Shaping a minibinder for a bacterial DUF3303 protein

An arginine sits on a loop of our target, a bacterial DUF3303 domain-containing protein. Around it lie a tyrosine-bearing helix, several strands and another loop carrying valine and leucine.

The target: MLFMVIEKFKDSRAKEIYYRYQQKGRMLPDGLKYIDSWVEVNLNRCFQLMECDDLTLFQEWILEWQDLVEFEVIPVVSSEDAVKVNAQMNAVEDIYDENPF

The starting binder, 89 residues long: NSLEENMQLLRLGREVARRHRNGESLEEVEQFLIREQGFSEAEAREVIETLRNASRVAAAEGGEGDDAAAIMSIVMAIKDIRERRRAAQ

Predicted structure:
């Protein structure tokens, strides 16, 4: 399952974040996979695409970083998969209701 | 700090990581920082120590030296150097 993780660097802590990375890496538990990331040009946030089948691994990982970073973990699907699901829902029509079931 | 300054920092951080990944030694990258980017020897040494540490960690995690966190480590080191220069003027 895919997740967009928004990492908001706490004020004045970016130096400490990357110092900890230089010592310990990302500290990802087994089964929590990093795919790619993008940093805001203002250098305040990172948008990180991750893959995981066990949400408790996010809880474990966040414990290592929550002193320096605020996290938002957002489940996502690809745009292609989202379109496919919407096409299936639109094949069902209700005369009295626009509800796709 | 302006959007243009941050873009310059990001571009330089990526260039440092790219040079090392493409086979330049730490000493060669240090000379690039001194001769082409105007760093003092002490400042360039700080950036090179960051590059060394970040590259070691990225490799241990199965990544390459141009890993996003490795690049951001270099960017933050350069940003800190520039902030210290401004504070000293």
């Amino acid at each position: 399952m895919l997740f967009m993780v928004i990492e908001k660097f706490k004020d004045s802590r970016a130096k400490e974040i990357y110092y900890r990375y230089q010592q310990k890496g990302r500290m990802l538990p087994d089964g929590l996979k990093y795919i790619d990331s993008w940093v805001e040009v203002n250098l305040n946030r990172c948008f990180q695409l991750m893959e995981c089948d066990d949400l408790t691994l996010f809880q474990e990982w966040i414990l290592e970083w929550q002193d320096l970073v605020e996290f938002e973990v957002i489940p996502v699907v690809s745009s292609e998969d989202a379109v496919k699901v919407n096409a299936q829902m639109n094949a069902v029509e209700d005369i009295y209701d626009e509800n796709p079931f | 700090n302006s959007l243009e300054e941050n873009m310059q920092l990001l571009r330089l951080g990526r260039e440092v990581a790219r040079r090392h990944r493409n086979g330049e030694s730490l000493e060669e990258v240090e000379q690039f920082l001194i001769r082409e980017q105007g760093f003092s020897e002490a400042e360039a040494r700080e950036v090179i120590e960051t590059l060394r540490n970040a590259s070691r960690v990225a490799a241990a995690e199965g990544g390459e030296g141009d890993d996003a966190a490795a690049i951001m480590s270099i960017v933050m080191a350069i940003k800190d150097i520039r902030e210290r220069r401004r504070a000293a003027q």

Every structure and outcome here is computed by a predictive model rather than measured.

Residues are the binder's unless marked as the target's. Initially, helix 1 rests on target V41 and L43. Helix 3 and the following loop meet target Y21, Q22 and R26, while helix 4 runs past target Y18 toward K15. Each mutant is made from, and compared with, the best design so far.

Could L9G/L10V/N53S cost the binder some of its grip? Prediction: yes, the grip loosens. L10 packs against target V41 and L43, a contact the shorter valine loses, and S53 only grazes target Q22. Position 9 has no steady contact either way, though glycine can destabilize a helix. Any of these may contribute.

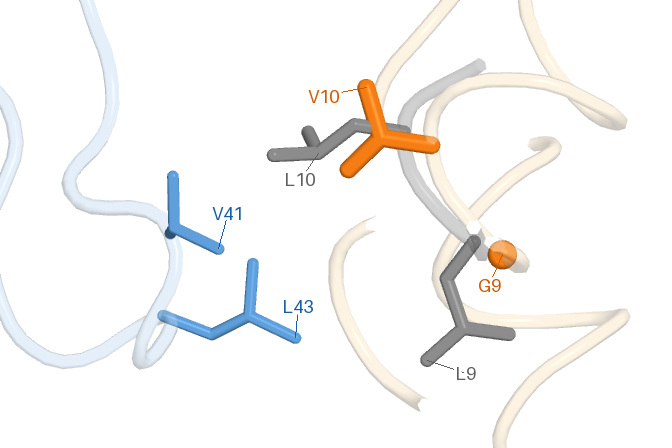
L10V and L9G near target V41 and L43, with old side chains gray, new ones orange and target residues blue. Each close-up shows one of several predicted models, with close polar atoms joined by dashes; the text goes by what most predictions agree on, which may be fewer bonds.

Is the N6D mutant a stronger binder? Prediction: no, it is weaker. N6 hydrogen-bonds to the backbone of target V41 and packs against V41 and L43. Aspartate keeps only the V41 packing, and M76 and K79 also leave target L43. Unlike asparagine, a charged aspartate cannot donate a hydrogen bond, which probably matters here.

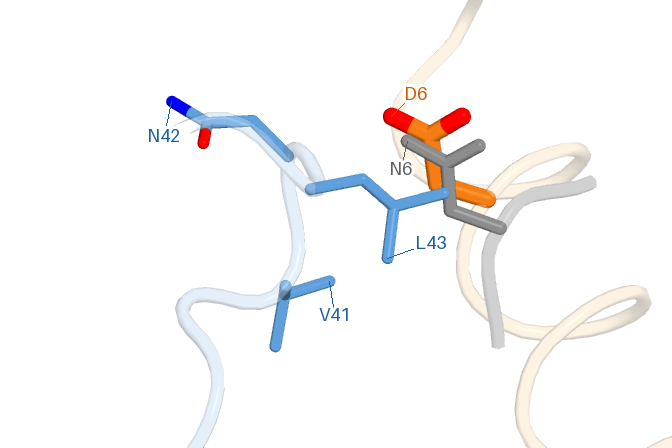
N6D near target V41, N42 and L43.

Can E15I/T50V/V57P out-bind the best design so far? Prediction: no, it falls far short. The model finds no reliable placement for the binder. Beforehand, E15 makes no steady contact, T50 brushes target Q22, and V57 packs against target Y21 and Q22, making the proline a natural suspect.

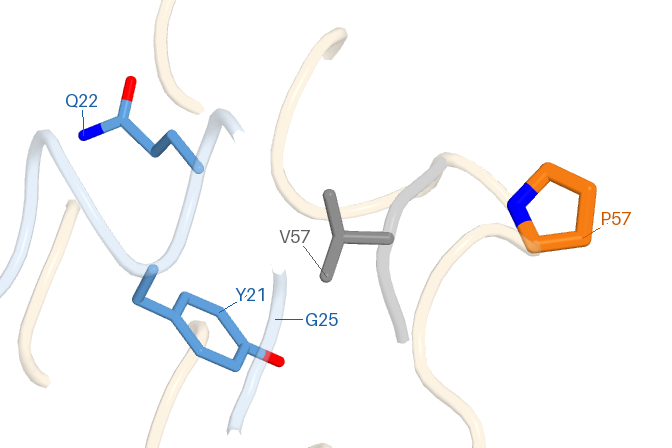
V57P, laid onto the earlier design's pose, near target Y21, Q22 and G25.

Does V57P alone make the binder hold the target better? Prediction: no, it binds far worse. Again no convincing complex forms, so this replacement is enough by itself. Proline lacks the backbone NH a helix needs and probably distorts helix 3 where it meets target Y21 and Q22.

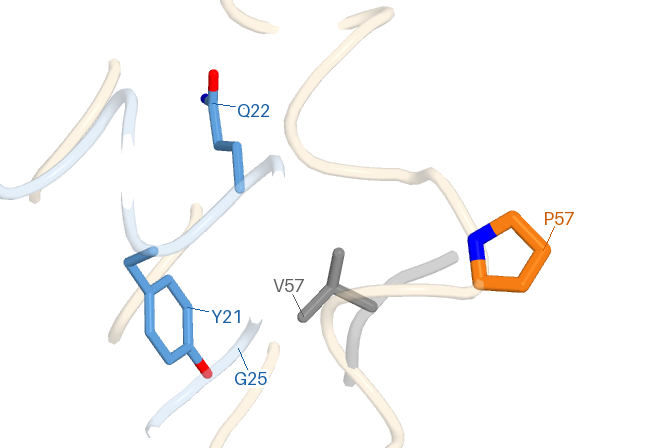
V57P near target Y21, Q22 and G25.

Should we expect L3M to leave binding intact, or change it? Prediction: leave it essentially intact. Leucine and methionine both pack against target V41, so this spot early in helix 1 seems to accept either hydrophobic shape. We keep leucine.

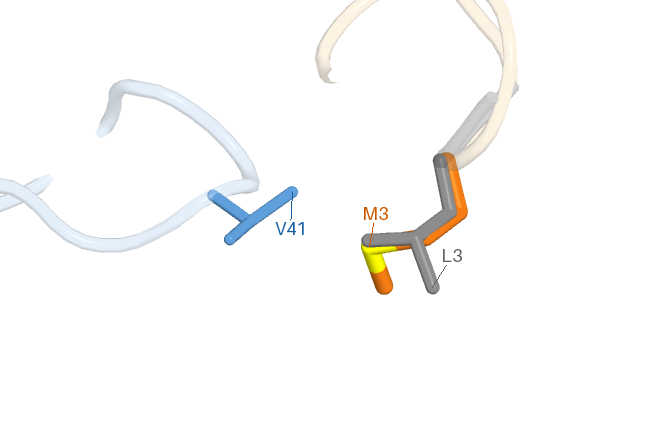
L3M beside target V41.

What consequence does N53D/E61G/D67S have for binding? Prediction: binding becomes much weaker. The binder's position turns uncertain. E61, in helix 3, and D67, in the loop, normally form salt bridges with target R26, and both lose their charge. That is a plausible cause, although N53D also changes a contact with target Q22.

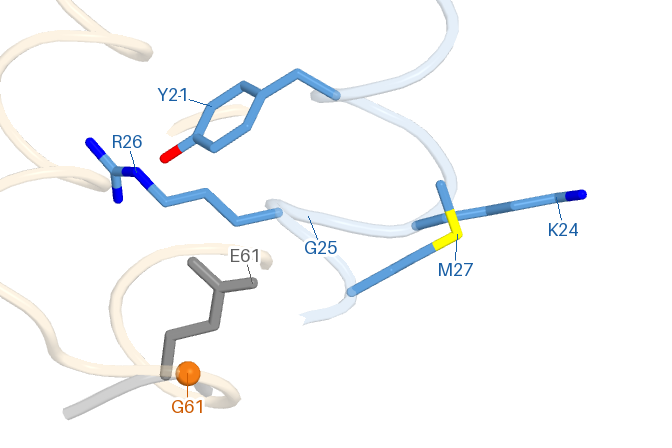
E61G, laid onto the earlier design's pose, near target Y21, G25 and R26.

Could T50V/V57A/E64R loosen the binder's hold? Prediction: no, the hold tightens. V50 packs against target Q22, which threonine only brushed. The smaller A57 keeps target Y21 but releases Q22, and position 64 still has no steady partner. Elsewhere, E61 trades packing on target G25 for R26, and M72 takes over target L43 from M76. We cannot apportion credit, and all three replacements are carried forward.

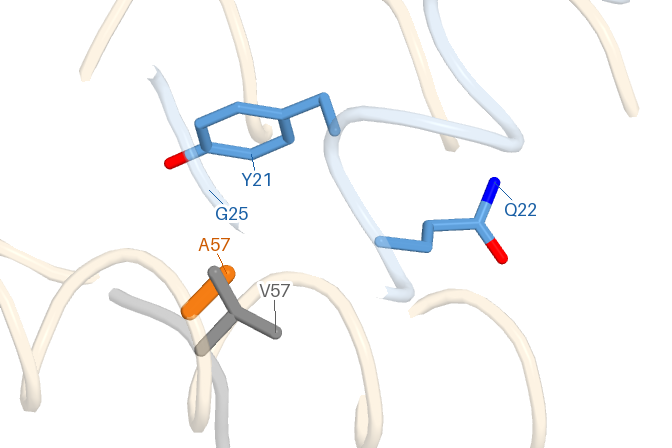
V57A near target Y21, Q22 and G25.

Is the D66E mutant a stronger binder? Prediction: yes, stronger. D66 has no steady contact, and the longer glutamate merely skims target Y34, D36 and S37. However, the backbones of R64 and target I35 now hydrogen-bond, R56 bonds to the backbone of target Q22, and the A58 backbone bonds to target Y21. The benefit may be indirect, through a resettled loop. This becomes the best design so far.

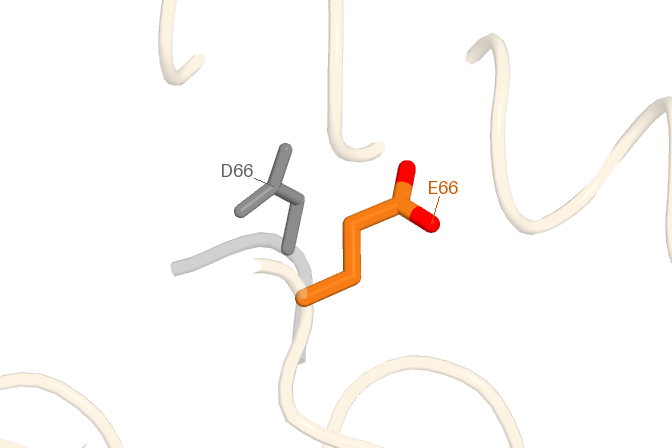
D66E, with the old binder laid onto the new pose and no target residue close enough to draw.

Can L10I/A69L/D80K out-bind the best design so far? Prediction: no, it falls short. I10 preserves the packing on target V41 and L43. L69, in helix 4, keeps target Y21 but exchanges Y18 for R26 and C46. D80's salt bridge with target K15 gives way to neighbouring positive charges. Repulsion and added bulk are both plausible costs.

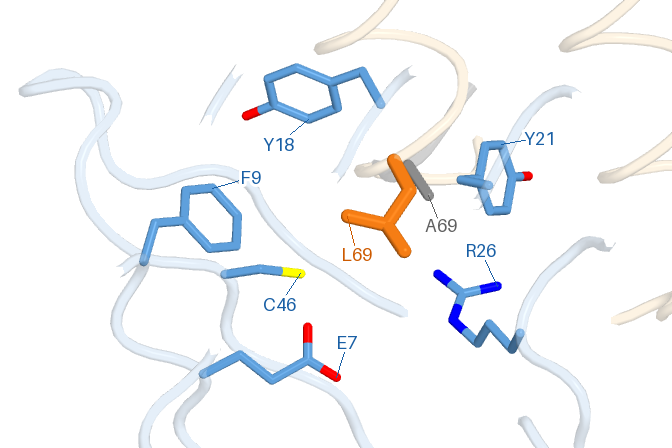
A69L near target Y18, Y21, R26 and C46.

Does A69V improve binding? Prediction: no, it binds worse. Valine packs against target Y18 and Y21 as alanine does, and neighbours even gain contacts, but M76 leaves target A14, as it also does in the L69 mutant. Extra bulk may nudge helix 4 out of place.

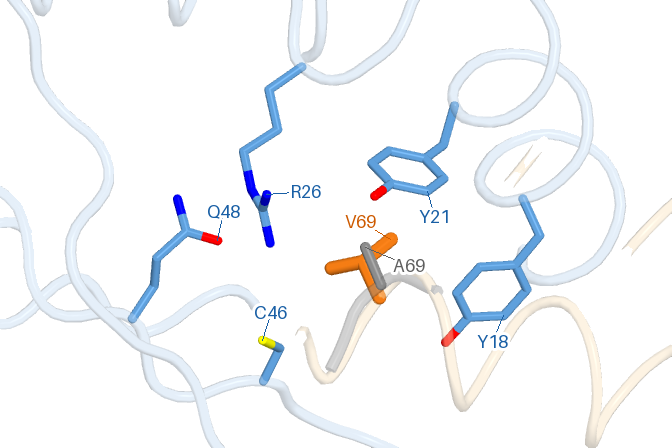
A69V near target Y18, Y21, R26 and C46.

Should we expect E61D/D67I/M72Y to preserve binding, or change it? Prediction: change it, much for the worse. No dependable arrangement emerges. Both partners of target R26 are altered, one shortened and one uncharged, while a rigid ring replaces the flexible M72 against target Y18, V39 and L43. Their effects cannot be separated.

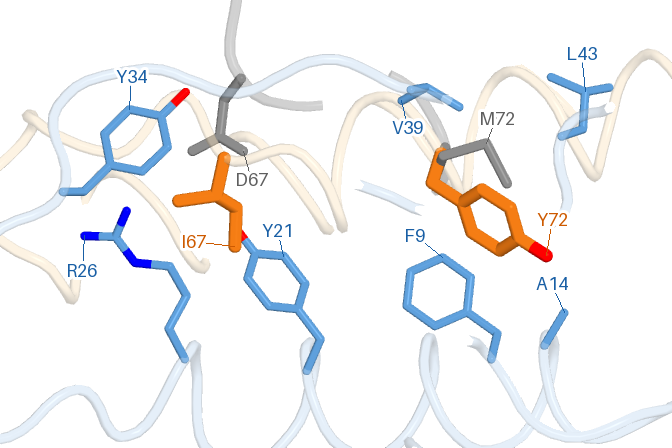
M72Y and D67I near target Y21, R26, Y34, V39 and L43.

What does L9E do to binding? Prediction: binding is about unchanged. L9 only grazes target L43 and glutamate makes no steady contact, suggesting that this position is peripheral. Leucine stays.

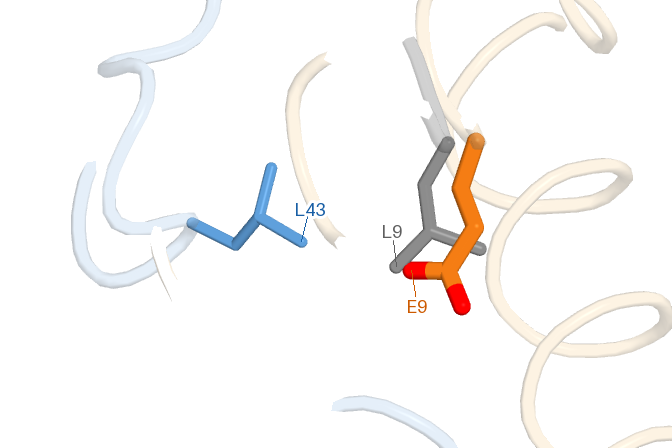
L9E near target L43.

Could A57L/E61M/A70R cost the binder some grip? Prediction: yes, a great deal. The model cannot seat it with confidence. Methionine cannot supply E61's salt bridge to target R26, and larger side chains replace both alanines beside target Y21. Lost charge, crowding or both could be responsible.

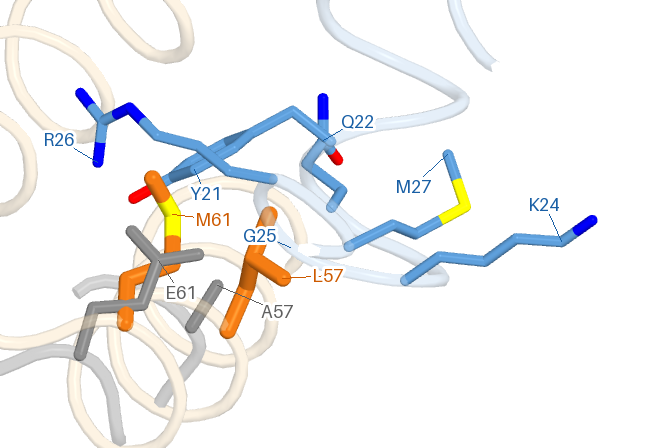
E61M and A57L, laid onto the earlier design's pose, near target Y21, Q22 and R26.

Is the D67Y mutant a stronger binder? Prediction: no, it is far weaker. D67 pairs with target R26 and packs against target Y34; with tyrosine, no trustworthy complex appears. The ring is both neutral and bulky, and either property might hurt.

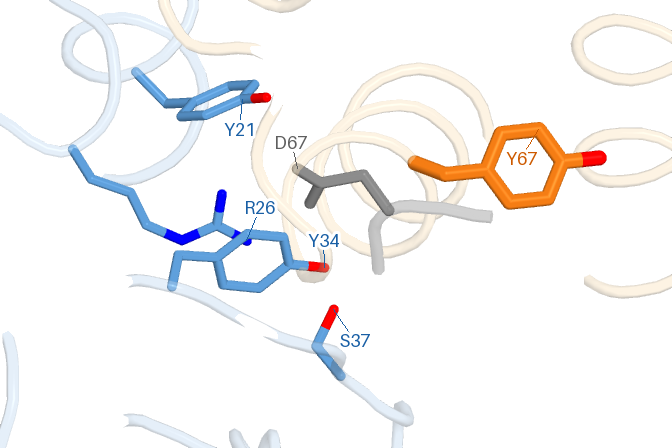
D67Y, laid onto the earlier design's pose, near target Y21, R26, Y34 and S37.

Can N6S/E61Q/R64F beat the best design so far? Prediction: no, it falls far short. S6 keeps the hydrogen bond to target V41 but loses L43. Q61, shaped like glutamate but neutral, loses steady contact with target R26, and F64 lets go of target I35. The cost may be shared among them.

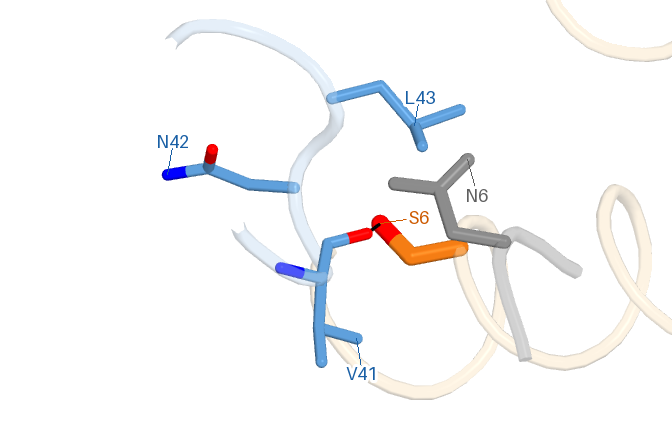
N6S near target V41, N42 and L43.

Does D67G make the binder bind better? Prediction: no, it binds far worse. The contacts with target R26 and Y34 vanish, as do the hydrogen bonds from R56 and A58. Since glycine fares badly just as tyrosine does, bulk cannot be the whole story; the aspartate's charge probably anchors this loop.

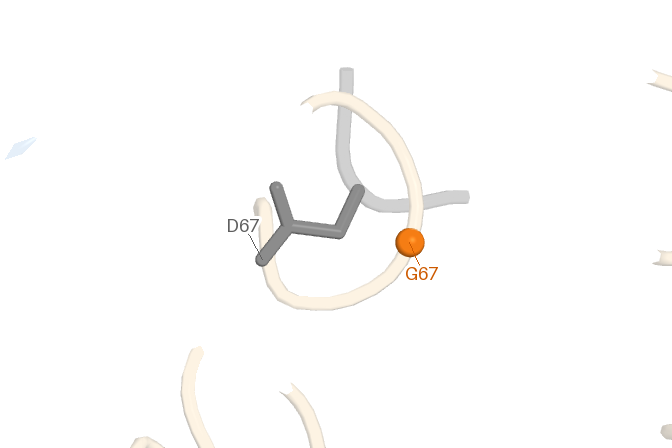
D67G, with the old binder laid onto the new pose and no target residue close enough to draw.

Should we expect N6E/E66L/A69M to leave binding intact? Prediction: no, it changes greatly for the worse. The binder has no clear resting place. An acid again replaces N6 beside target V41, and a larger residue replaces A69 against target Y18 and Y21. Both echo earlier losses, though E66L may contribute too.

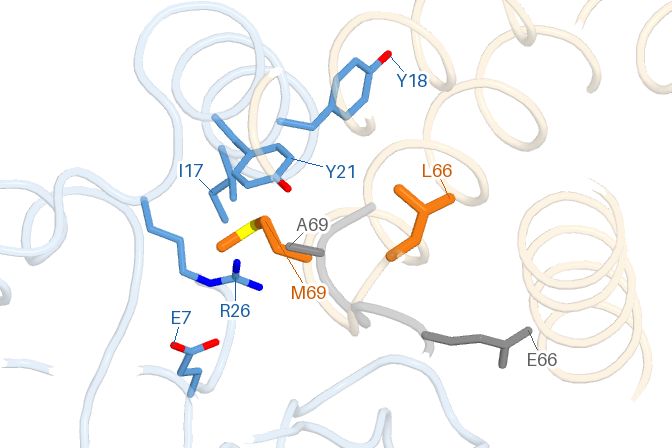
A69M and E66L near target Y18, Y21 and R26.

What consequence does V50T/M72L/M76F have? Prediction: binding becomes much weaker. T50 only brushes target Q22, and L72 loses target L43. F76 adds target F9, Y18 and L43 to the A14 contact, yet the backbone bonds from R64 to target I35 and A68 to target S37 disappear. Perhaps repacking helix 4 pulls the loop off the strand.

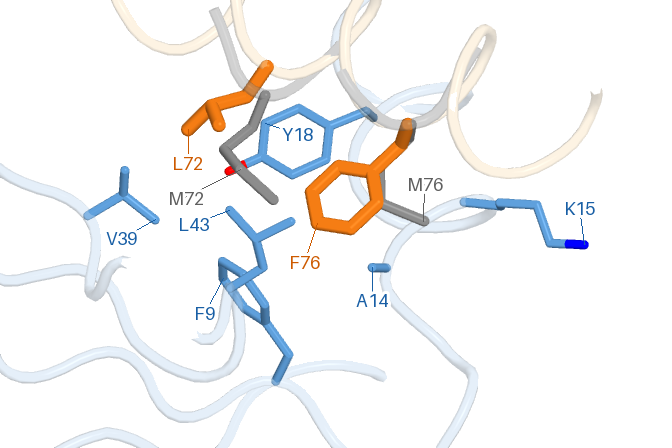
M76F and M72L near target F9, A14, Y18, V39 and L43.

The best design overall carries T50V/V57A/E64R/D66E. It is predicted to bind far better than the start, with a confidently modelled interface.

Its sequence: NSLEENMQLLRLGREVARRHRNGESLEEVEQFLIREQGFSEAEAREVIEVLRNASRAAAAEGGRGEDAAAIMSIVMAIKDIRERRRAAQ

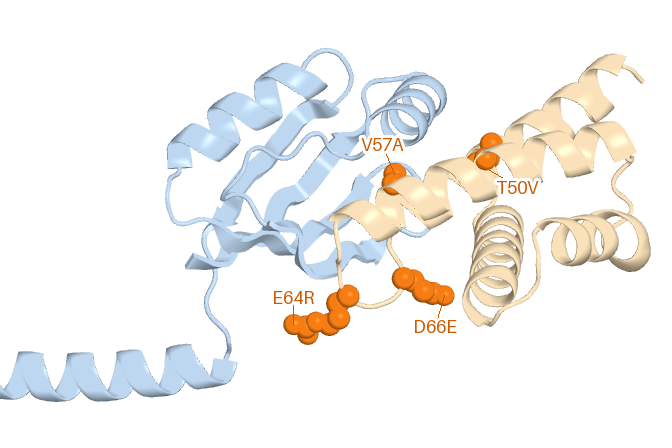
The final complex, with the target pale blue, the binder pale orange and side chains that differ from the start as orange spheres.

So what does this target want? The predictions favor acids facing target R26, with D67 best supported and E61 changed only alongside other residues. They favor N6's hydrogen bond amid hydrophobic packing from L3 and L10 on target V41 and L43, and small side chains at 57 and 69 against target Y21. With E66, the loop and the start of helix 4 make backbone bonds to target I35 and S37. Less directly tested are V50 against target Q22, flexible methionines at 72 and 76, and D80 opposite target K15.

Positions 3 and 9 appear tolerant. The predictions argue against proline at 57, an acid at 6, extra bulk at 69 and removing the charge at 67, and they caution that added contacts need not mean tighter binding.